# Reshaping a minibinder for a Clp ATPase C-terminal domain

Our starting design is an 88-residue minibinder that lays its first strand alongside a strand of its target, the Clp ATPase C-terminal domain-containing protein from Parcubacteria group bacterium CG23_combo_of_CG06-09_8_20_14_all_35_6.

Target sequence: MNRIDEIIIFNYLGKSEIKKIVNLELEKVVLRLKAKRINIRFTDKVKDFLAEKGFDPNLGARPLKRVIQQLILDPLALKIVTGEIKTSLPVLIDEDSGKIIFSLSEMKASKLREKVSTSSQ

Starting binder: SPHHRRRRILIFLADEDGGPLSPRDAAEVSRRILRQLESEELRRPINYFKRVDPDDDIVLIVQLLPSGRLRVTVSLEGGDETITIELN

Folding the sequences together gives this model.
Amino acid sequence: MNRIDEIIIFNYLGKSEIKKIVNLELEKVVLRLKAKRINIRFTDKVKDFLAEKGFDPNLGARPLKRVIQQLILDPLALKIVTGEIKTSLPVLIDEDSGKIIFSLSEMKASKLREKVSTSSQ
Amino acid sequence: SPHHRRRRILIFLADEDGGPLSPRDAAEVSRRILRQLESEELRRPINYFKRVDPDDDIVLIVQLLPSGRLRVTVSLEGGDETITIELN
Repeated sequence: MNRIDEIIIFNYLGKSEIKKIVNLELEKVVLRLKAKRINIRFTDKVKDFLAEKGFDPNLGARPLKRVIQQLILDPLALKIVTGEIKTSLPVLIDEDSGKIIFSLSEMKASKLREKVSTSSQ
Repeated sequence: SPHHRRRRILIFLADEDGGPLSPRDAAEVSRRILRQLESEELRRPINYFKRVDPDDDIVLIVQLLPSGRLRVTVSLEGGDETITIELN
């Protein structure tokens, strides 16, 4: 260990730390669905929303995995089964006014521009 | 100034779901993680992030799992990249 490091210990997660855990759990979901040929991505608004919903000091620690299942995975699965969402295109998962929104590939044009930018690096 | 500033290792304790630990568990997990700071298992990701940004603080999110093991997520305070390991 570097001897000049200062060590500070907190018995709580702040908003920044909670969001990092949310990112990790969402990355697992992305990989699991990609193995099933379902391509999803999450906006930063969804990550902030899940950080708020998954942690409630009045009810104790709420399982973040359960919140993701109930608010994201279960509704997504239903929309795929009913044909409301077609998995031939990437699915964008967003949040608006406290509701999770699923859309197809409106980010495709924006994502194509980012890929072209990266190519021209 | 970065010349006079000591790097901090910020350790955040939580249960598996991100909630606070009991005072007893917090004390025990604190002792365990402090002993592990010298271990190769933690030194490796910590040193990786020190190389990525020499001026940023290191964050350890330490979760006590139901098994009794520790899940440790290492990152820079200002960064999004993480490395996760499990310790006894």

Backbone hydrogen bonds join the binder's first strand to target Glu6, Ile8 and Phe10. The binder's first helix covers target Ile7 and Ile9, while its second and third strands meet the target helix bearing Lys20, Ile21 and Leu24.

All structures and binding outcomes here come from computation, and none has been measured. Mutations are always in the binder, and each variant is compared with the parent, the best design up to that point.

## 1. Ala14Leu/Thr84Lys

Ala14, in the first strand, rests on target Leu13, and Thr84, in the fourth, grazes target Leu24. Should we worry about changing both?

No, predicted binding is about the same, and the parent stays. Leu14 keeps the same partner, and Lys84 forms a salt bridge with target Glu27. A new charge pair need not pay off, perhaps because water competes for both partners.

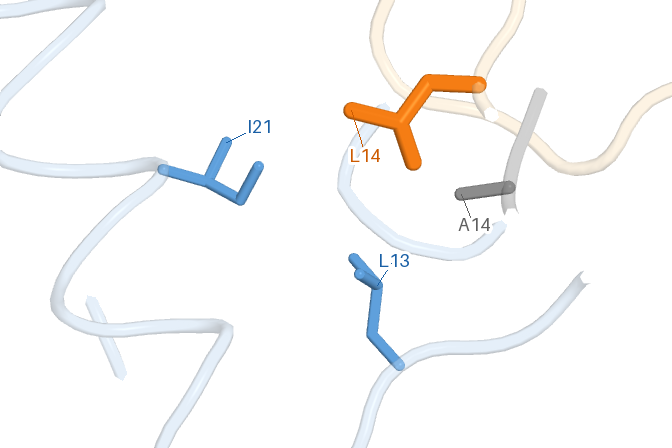
Ala14Leu near target Leu13 and Ile21, with the old side chain gray, the new one orange and target residues blue. Dashes in these pictures mark polar contacts in a single prediction; the description keeps to bonds found in a majority of the models.

## 2. Arg6Lys

Arg6, in the loop before the first strand, lies against target Glu6 and forms a salt bridge with it. Is lysine beneficial here?

No, it is predicted to be inconsequential. Lys6 still touches target Glu6 but loses the bridge, which suggests that the pairing contributes little.

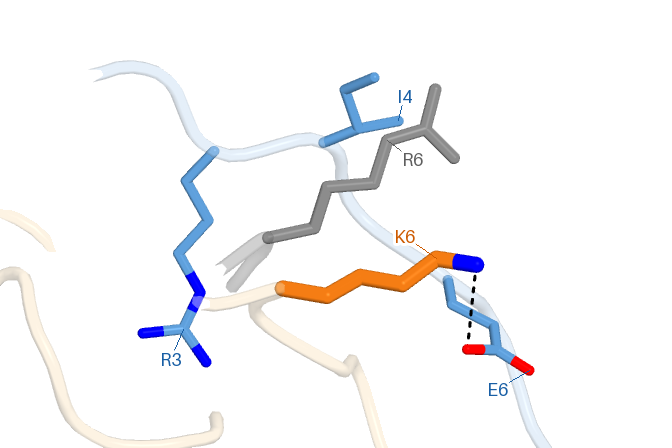
Arg6Lys with target Arg3, Ile4 and Glu6.

## 3. Arg6Lys/Leu76Glu

The same swap beside target Glu6 now comes with one at third-strand Leu76, whose backbone hydrogen-bonds to target Lys20. Does the pair make the binder stickier?

No, it is modelled as about equally sticky. Lys6 again lacks the salt bridge, and Glu76 keeps the backbone bond, which needs no particular side chain.

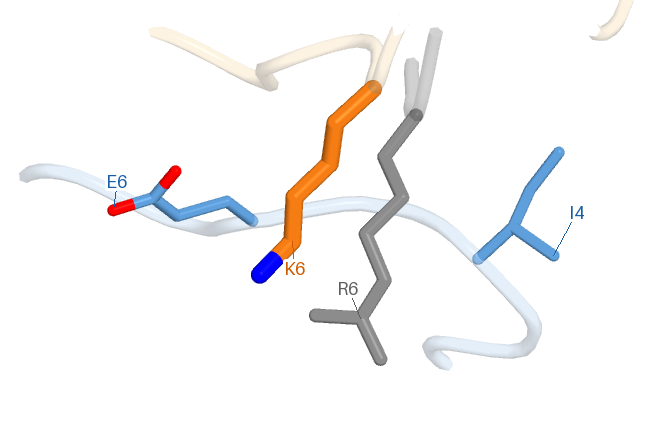
Arg6Lys beside target Ile4 and Glu6.

## 4. Asp17Phe/Ile61Tyr/Ser75Tyr

Loop residue Asp17 touches target Pro63. In the binder's sheet, Ile61 sits against target Glu17, Lys20 and Ile21, and Ser75 hydrogen-bonds to target Lys20. Might three aromatic replacements wreck binding?

Yes, predicted binding is far worse, and the variant has no reliable placement on the target. Two tyrosines may crowd the target helix, but no single mutation can be blamed.

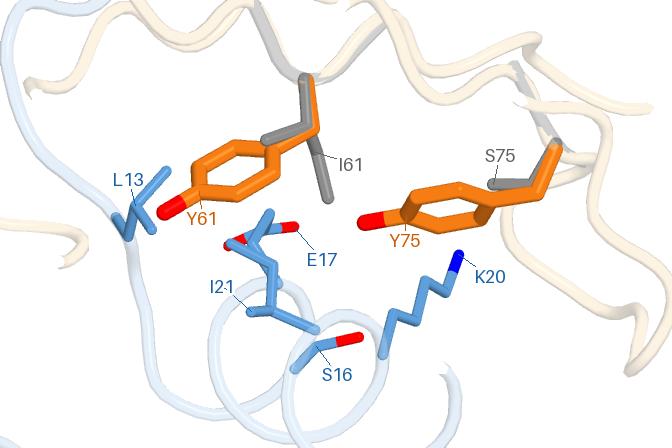
Ile61Tyr and Ser75Tyr laid onto the parent's pose, with target Leu13, Ser16, Glu17, Lys20 and Ile21.

## 5. Gly18Tyr

Gly18, in the loop after the first strand, only brushes target Leu13 and Phe55. Does a tyrosine benefit the interface?

Yes, predicted binding improves, and this becomes the parent. Tyr18 nestles against target Leu13, Ile21, Glu25, Ala61 and Lys65, hydrogen-bonds to Glu25 and makes a backbone bond with Ala61. Binder Asp15 also gains a salt bridge to target Arg62. The ring probably fills a hollow that glycine left empty, with its hydroxyl suited to the polar rim.

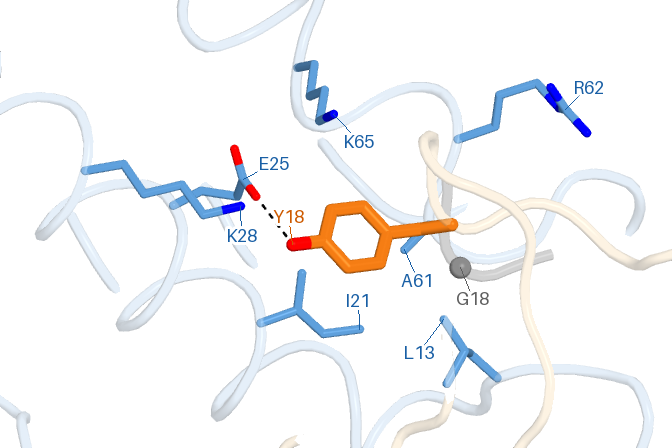
Gly18Tyr among target Leu13, Ile21, Glu25, Ala61 and Lys65.

## 6. Arg51Gly

Arg51, in the second helix, has no lasting contact with the target. Does removing its side chain make for a stickier binder?

No, the prediction hardly moves. Gly51 makes no steady contact either. Glycine can destabilize a helix, but no cost shows up here.

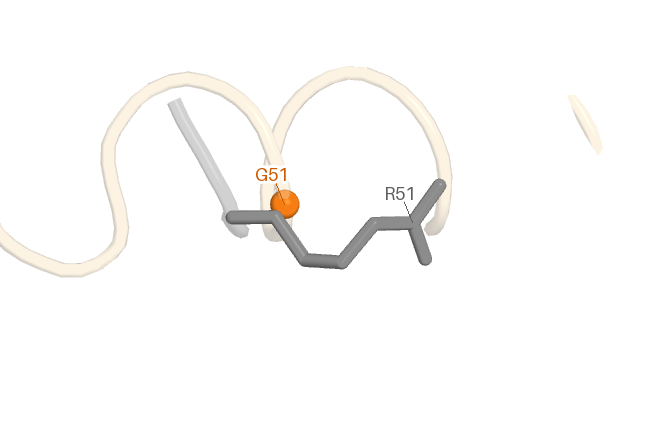
Arg51Gly, with no target residue close enough to draw.

## 7. Phe12Tyr

First-strand Phe12 lies against target Phe10, Leu13 and Glu17. Is adding a hydroxyl cause for concern?

No, it seems to leave predicted binding alone, and the parent stays. Tyr12 retains those partners and adds a hydrogen bond to target Glu17, while binder Asp17 loses a salt bridge to target Lys65. The shared ring likely does most of the work.

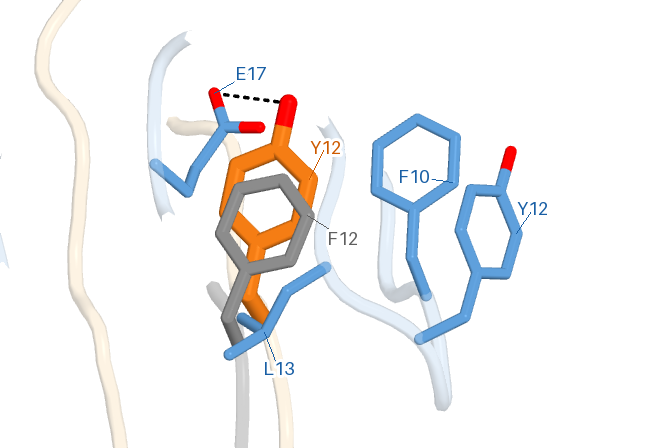
Phe12Tyr with target Phe10, Tyr12, Leu13 and Glu17.

## 8. Ala14Gly/Tyr18Ile/Leu37Glu

Ala14 sits by target Leu13, Tyr18 occupies the site between target Ile21 and Ala61, and first-helix Leu37 covers target Ile7. Can this trio be regarded as beneficial?

No, it is predicted to be severely detrimental. The binder shifts, Gly14 and Ile18 find no steady partners, and Glu37 lands on target Met1. Disturbing several nonpolar contacts together probably unseats it, though we cannot apportion the damage.

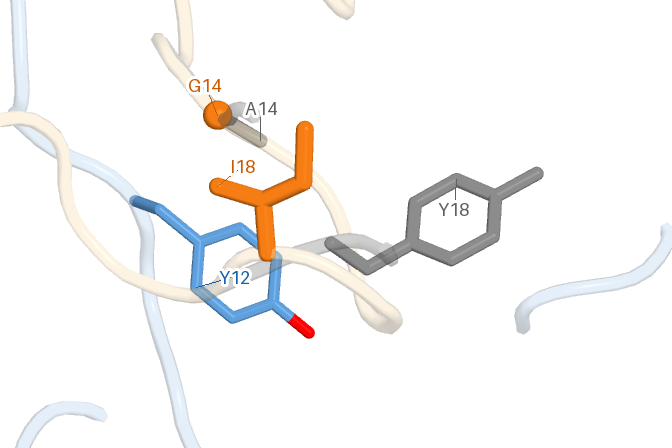
Tyr18Ile and Ala14Gly near target Tyr12, with the parent laid onto the new pose.

## 9. Leu34His

Leu34, in the first helix, covers target Ile7 and Ile9. Would histidine hold on more tightly?

No, the computed grip is about the same. His34 keeps the contact with target Ile9 and gives up Ile7, so this position appears to tolerate some polarity.

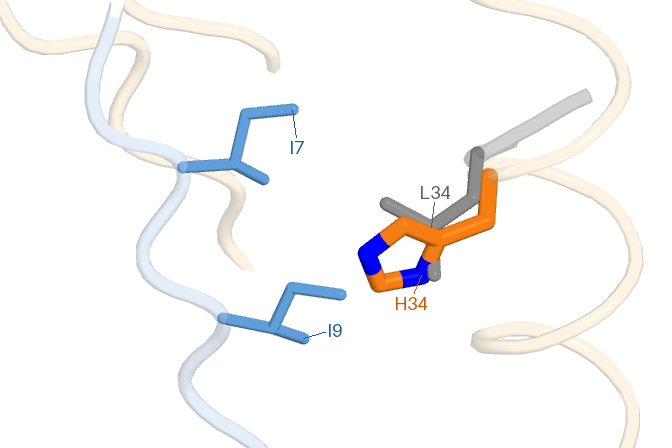
Leu34His beside target Ile7 and Ile9.

## 10. Leu10Met/Phe12Asp/Arg71Lys

First-strand Leu10 rests on target Ile8 and Phe10, and Phe12 on target Phe10, Leu13 and Glu17. Third-strand Arg71 sits near the like-charged target Lys28. Could these swaps do harm?

Yes, binding is predicted to worsen. Met10 only skims its partners, Asp12 loses target Phe10 and brings negative charge close to target Glu17, and Lys71 still faces a like charge. Thinner packing and new repulsion could both contribute.

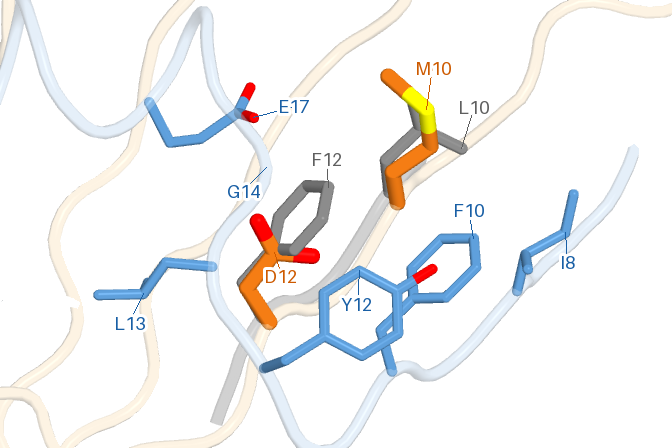
Phe12Asp and Leu10Met near target Ile8, Phe10, Leu13 and Glu17.

## 11. Glu16Asp

Loop residue Glu16 hydrogen-bonds to target Lys65 through its backbone. Does a shorter acid help engagement?

No, the predicted effect is negligible. Asp16 preserves both the charge and the backbone bond, so side-chain length seems unimportant.

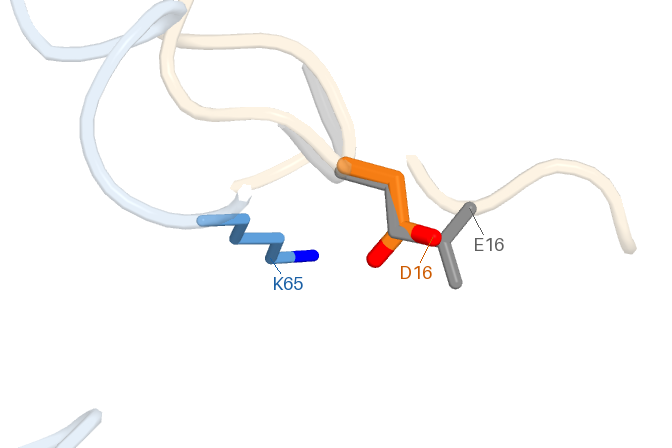
Glu16Asp beside target Lys65.

## 12. Glu38Arg/Thr82Ser

Glu38, in the first helix, has no regular partner, and loop residue Thr82 grazes target Leu24 and Ser119. Is the binder stickier with both replaced?

No, it is predicted to stick about as well. Arg38 finds no steady contact and Ser82 just brushes target Leu24, as befits positions on the fringe.

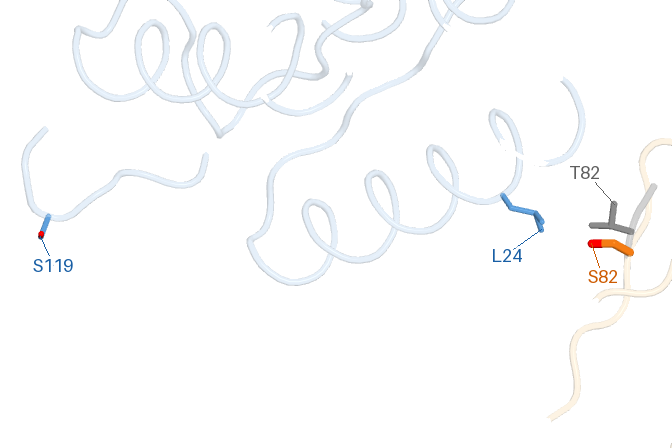
Thr82Ser with target Leu24 and Ser119.

## 13. Glu77Lys/Glu86Asp

Glu77, in the loop after the third strand, makes a backbone hydrogen bond to target Lys20. Fourth-strand Glu86 has no steady target contact. Should a charge reversal and a shortened acid worry us?

No, they enhance predicted binding, and both go into the new parent. Lys77 keeps the backbone bond and Asp86 stays out of contact, so direct contacts don't explain the gain. A positive charge may suit nearby target Glu17, but neither mutation is tested alone.

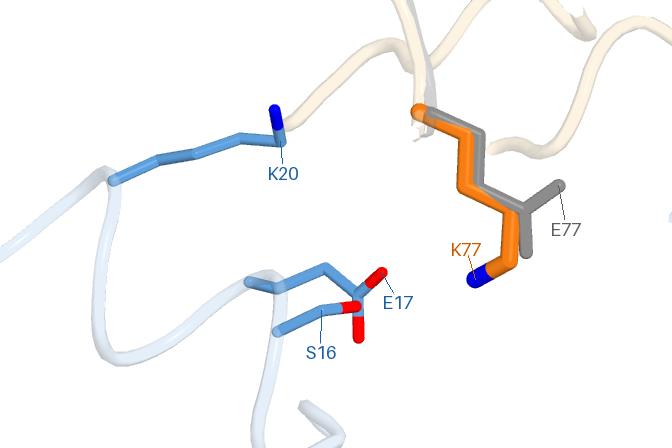
Glu77Lys near target Ser16, Glu17 and Lys20.

## 14. Arg5Ser/Ile9Val/Tyr18His

Loop residue Arg5 has no fixed partner. Ile9 touches target Asp5 and pairs its backbone with target Glu6 and Ile8. Tyr18 contacts target Ile21, Glu25 and Ala61. Are smaller residues beneficial?

No, together they make little predicted difference. Ser5 grazes target Arg3, and Val9 preserves the strand pairing. His18 lies on target Leu13 and Ile21 without tyrosine's hydrogen bonds, while neighboring binder Asp17 takes over the backbone bond to target Ala61. Another flat ring, with some loop adjustment, may be an adequate substitute.

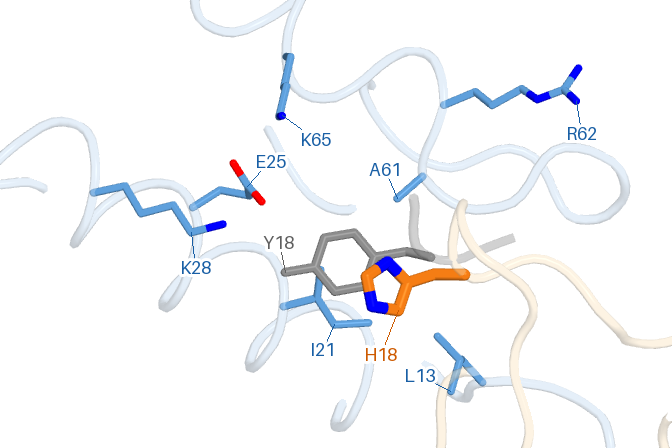
Tyr18His among target Leu13, Ile21, Glu25 and Ala61.

## 15. Ala14Val/Ala26Phe/Thr82Ser

In this parent, Ala14 makes only glancing contact with target Leu13, as does Thr82 with target Leu24. First-helix Ala26 touches target Asn11. Do these mutations add stickiness?

Yes, the variant is predicted to be stickier, and all three carry forward. Val14 settles on target Leu13, Phe26 spreads across target Ile9, Phe10 and Asn11, and Ser82 remains peripheral. Elsewhere, binder Val59 and Ile61 meet target Lys20, and Lys77 hydrogen-bonds to target Ser16. Broader nonpolar coverage by Phe26 is a plausible cause, though its effect is not isolated.

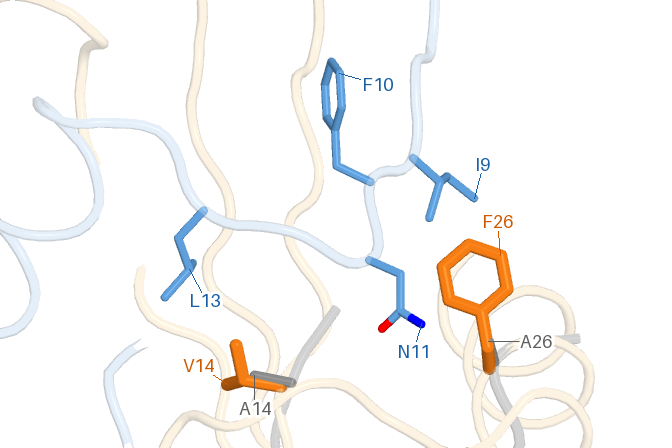
Ala26Phe and Ala14Val against target Ile9, Phe10, Asn11 and Leu13.

## 16. Ser75Glu

Third-strand Ser75 hydrogen-bonds to target Lys20. Is there a risk in putting glutamate there?

Yes, predicted binding gets worse. Glu75 does form a salt bridge with target Lys20, but binder Ile61 loses its contact with that lysine, and Lys77 loses its bond to target Ser16. The longer side chain seems to disrupt more than it adds.

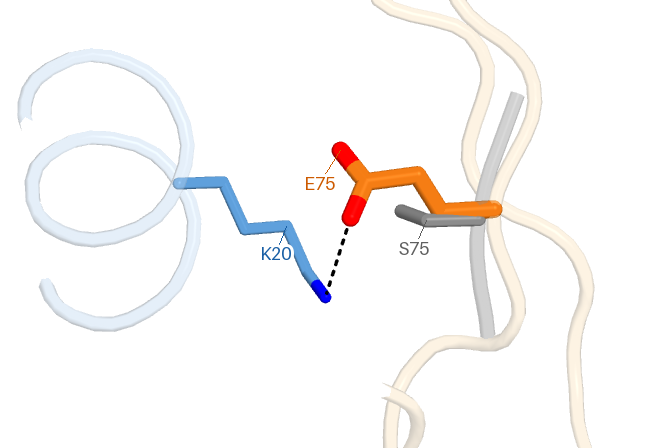
Ser75Glu beside target Lys20.

## 17. Phe12Asp/Leu34Met/Glu38Asp

Phe12 lies on target Phe10, Leu13 and Glu17, Leu34 covers target Ile7 and Ile9, and Glu38 now brushes target Met1. Does this combination benefit binding?

No, the predicted loss is large. Met34 keeps both partners and Asp38 gives up only a marginal contact, while Asp12 again loses target Phe10 and sits near the like-charged target Glu17. Phe12Asp appears in two weakened variants, making it the main suspect, although it never appears alone.

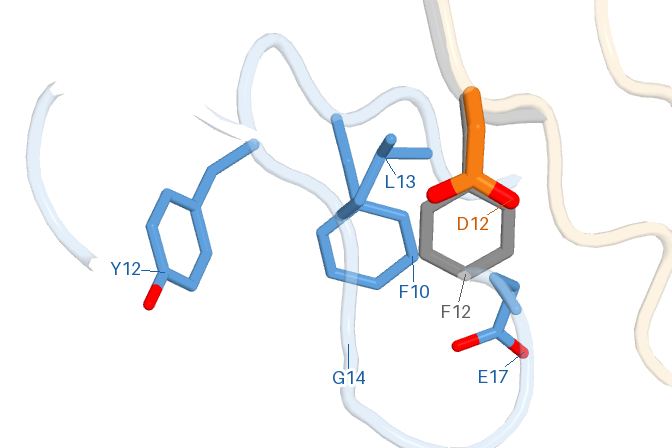
Phe12Asp with target Phe10, Leu13 and Glu17.

## 18. Tyr18Ile

Tyr18 lies against target Ile21, Glu25, Ala61 and Lys65, with hydrogen bonds to Glu25 and the Ala61 backbone. Does isoleucine, as the only change, make the binder stickier?

No, it is predicted to be far less sticky. Ile18 touches only target Ile21 and Ala61, and both hydrogen bonds disappear. Since the histidine variant held up without them, shape may matter more: a branched side chain could fit this loop and hollow less well than a flat ring.

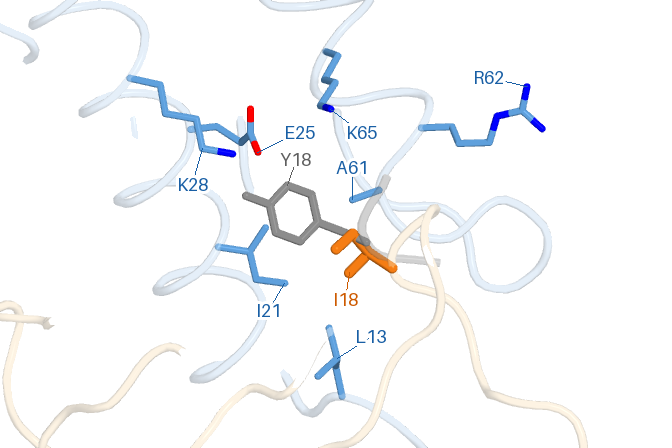
Tyr18Ile among target Ile21, Glu25, Ala61 and Lys65.

## 19. Leu37Met/Lys77Met

Leu37 covers target Met1 and Ile7. Besides its backbone bond to target Lys20, Lys77 now has a hydrogen bond to target Ser16 and a salt bridge to target Glu17. Might two methionines hurt?

Yes, binding is expected to weaken. Met37 barely reaches target Ile7, and uncharged Met77 retains only the backbone bond. Either the looser packing or the lost polar contacts could be responsible.

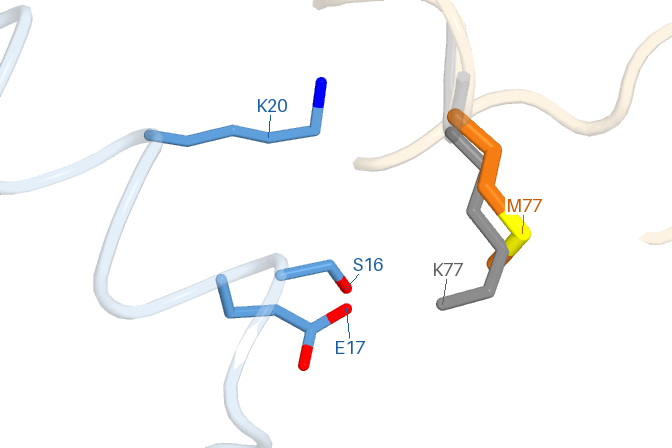
Lys77Met near target Ser16, Glu17 and Lys20.

## What this target wants

The best design is variant 15, which carries Ala14Val/Gly18Tyr/Ala26Phe/Glu77Lys/Thr82Ser/Glu86Asp. It is predicted to bind far better than the starting design, with a confidently modelled interface.

Final binder: SPHHRRRRILIFLVDEDYGPLSPRDFAEVSRRILRQLESEELRRPINYFKRVDPDDDIVLIVQLLPSGRLRVTVSLKGGDESITIDLN

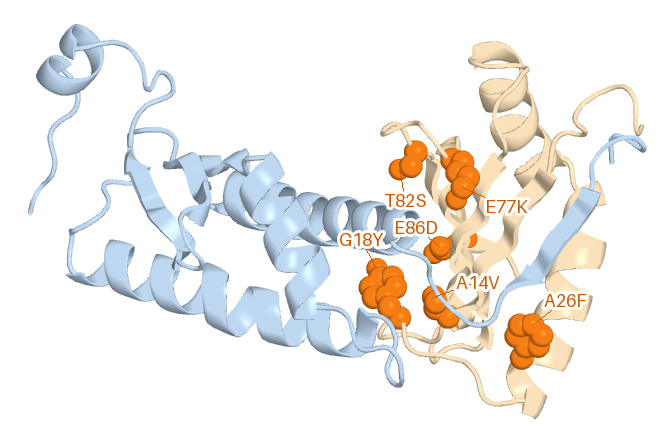
The final complex, with the target pale blue, the binder pale orange and side chains that differ from the start as orange spheres.

The predictions favor a binder strand paired with target Glu6, Ile8 and Phe10 and flanked by nonpolar side chains. Binder Leu10, Val14 and an aromatic ring at position 12 cover target Ile8, Phe10 and Leu13. From the helix, Phe26, Leu34 and Leu37 cover target Ile7 and Ile9, with some freedom at position 34.

The clearest single preference is tyrosine at binder position 18, between target Ile21, Glu25 and Ala61, with histidine a possible stand-in. Around target Lys20, the predictions favor keeping Ile61, a small serine at 75 and, more tentatively, a lysine at 77 that can reach target Ser16 and Glu17.

They argue against isoleucine at binder position 18 and glutamate at 75. On evidence from combined mutations, they also discourage aspartate at 12, replacing Leu37, and bulky rings at 61 and 75. An extra salt bridge or hydrogen bond is no guarantee of better predicted binding, as this target appears to reward fit first.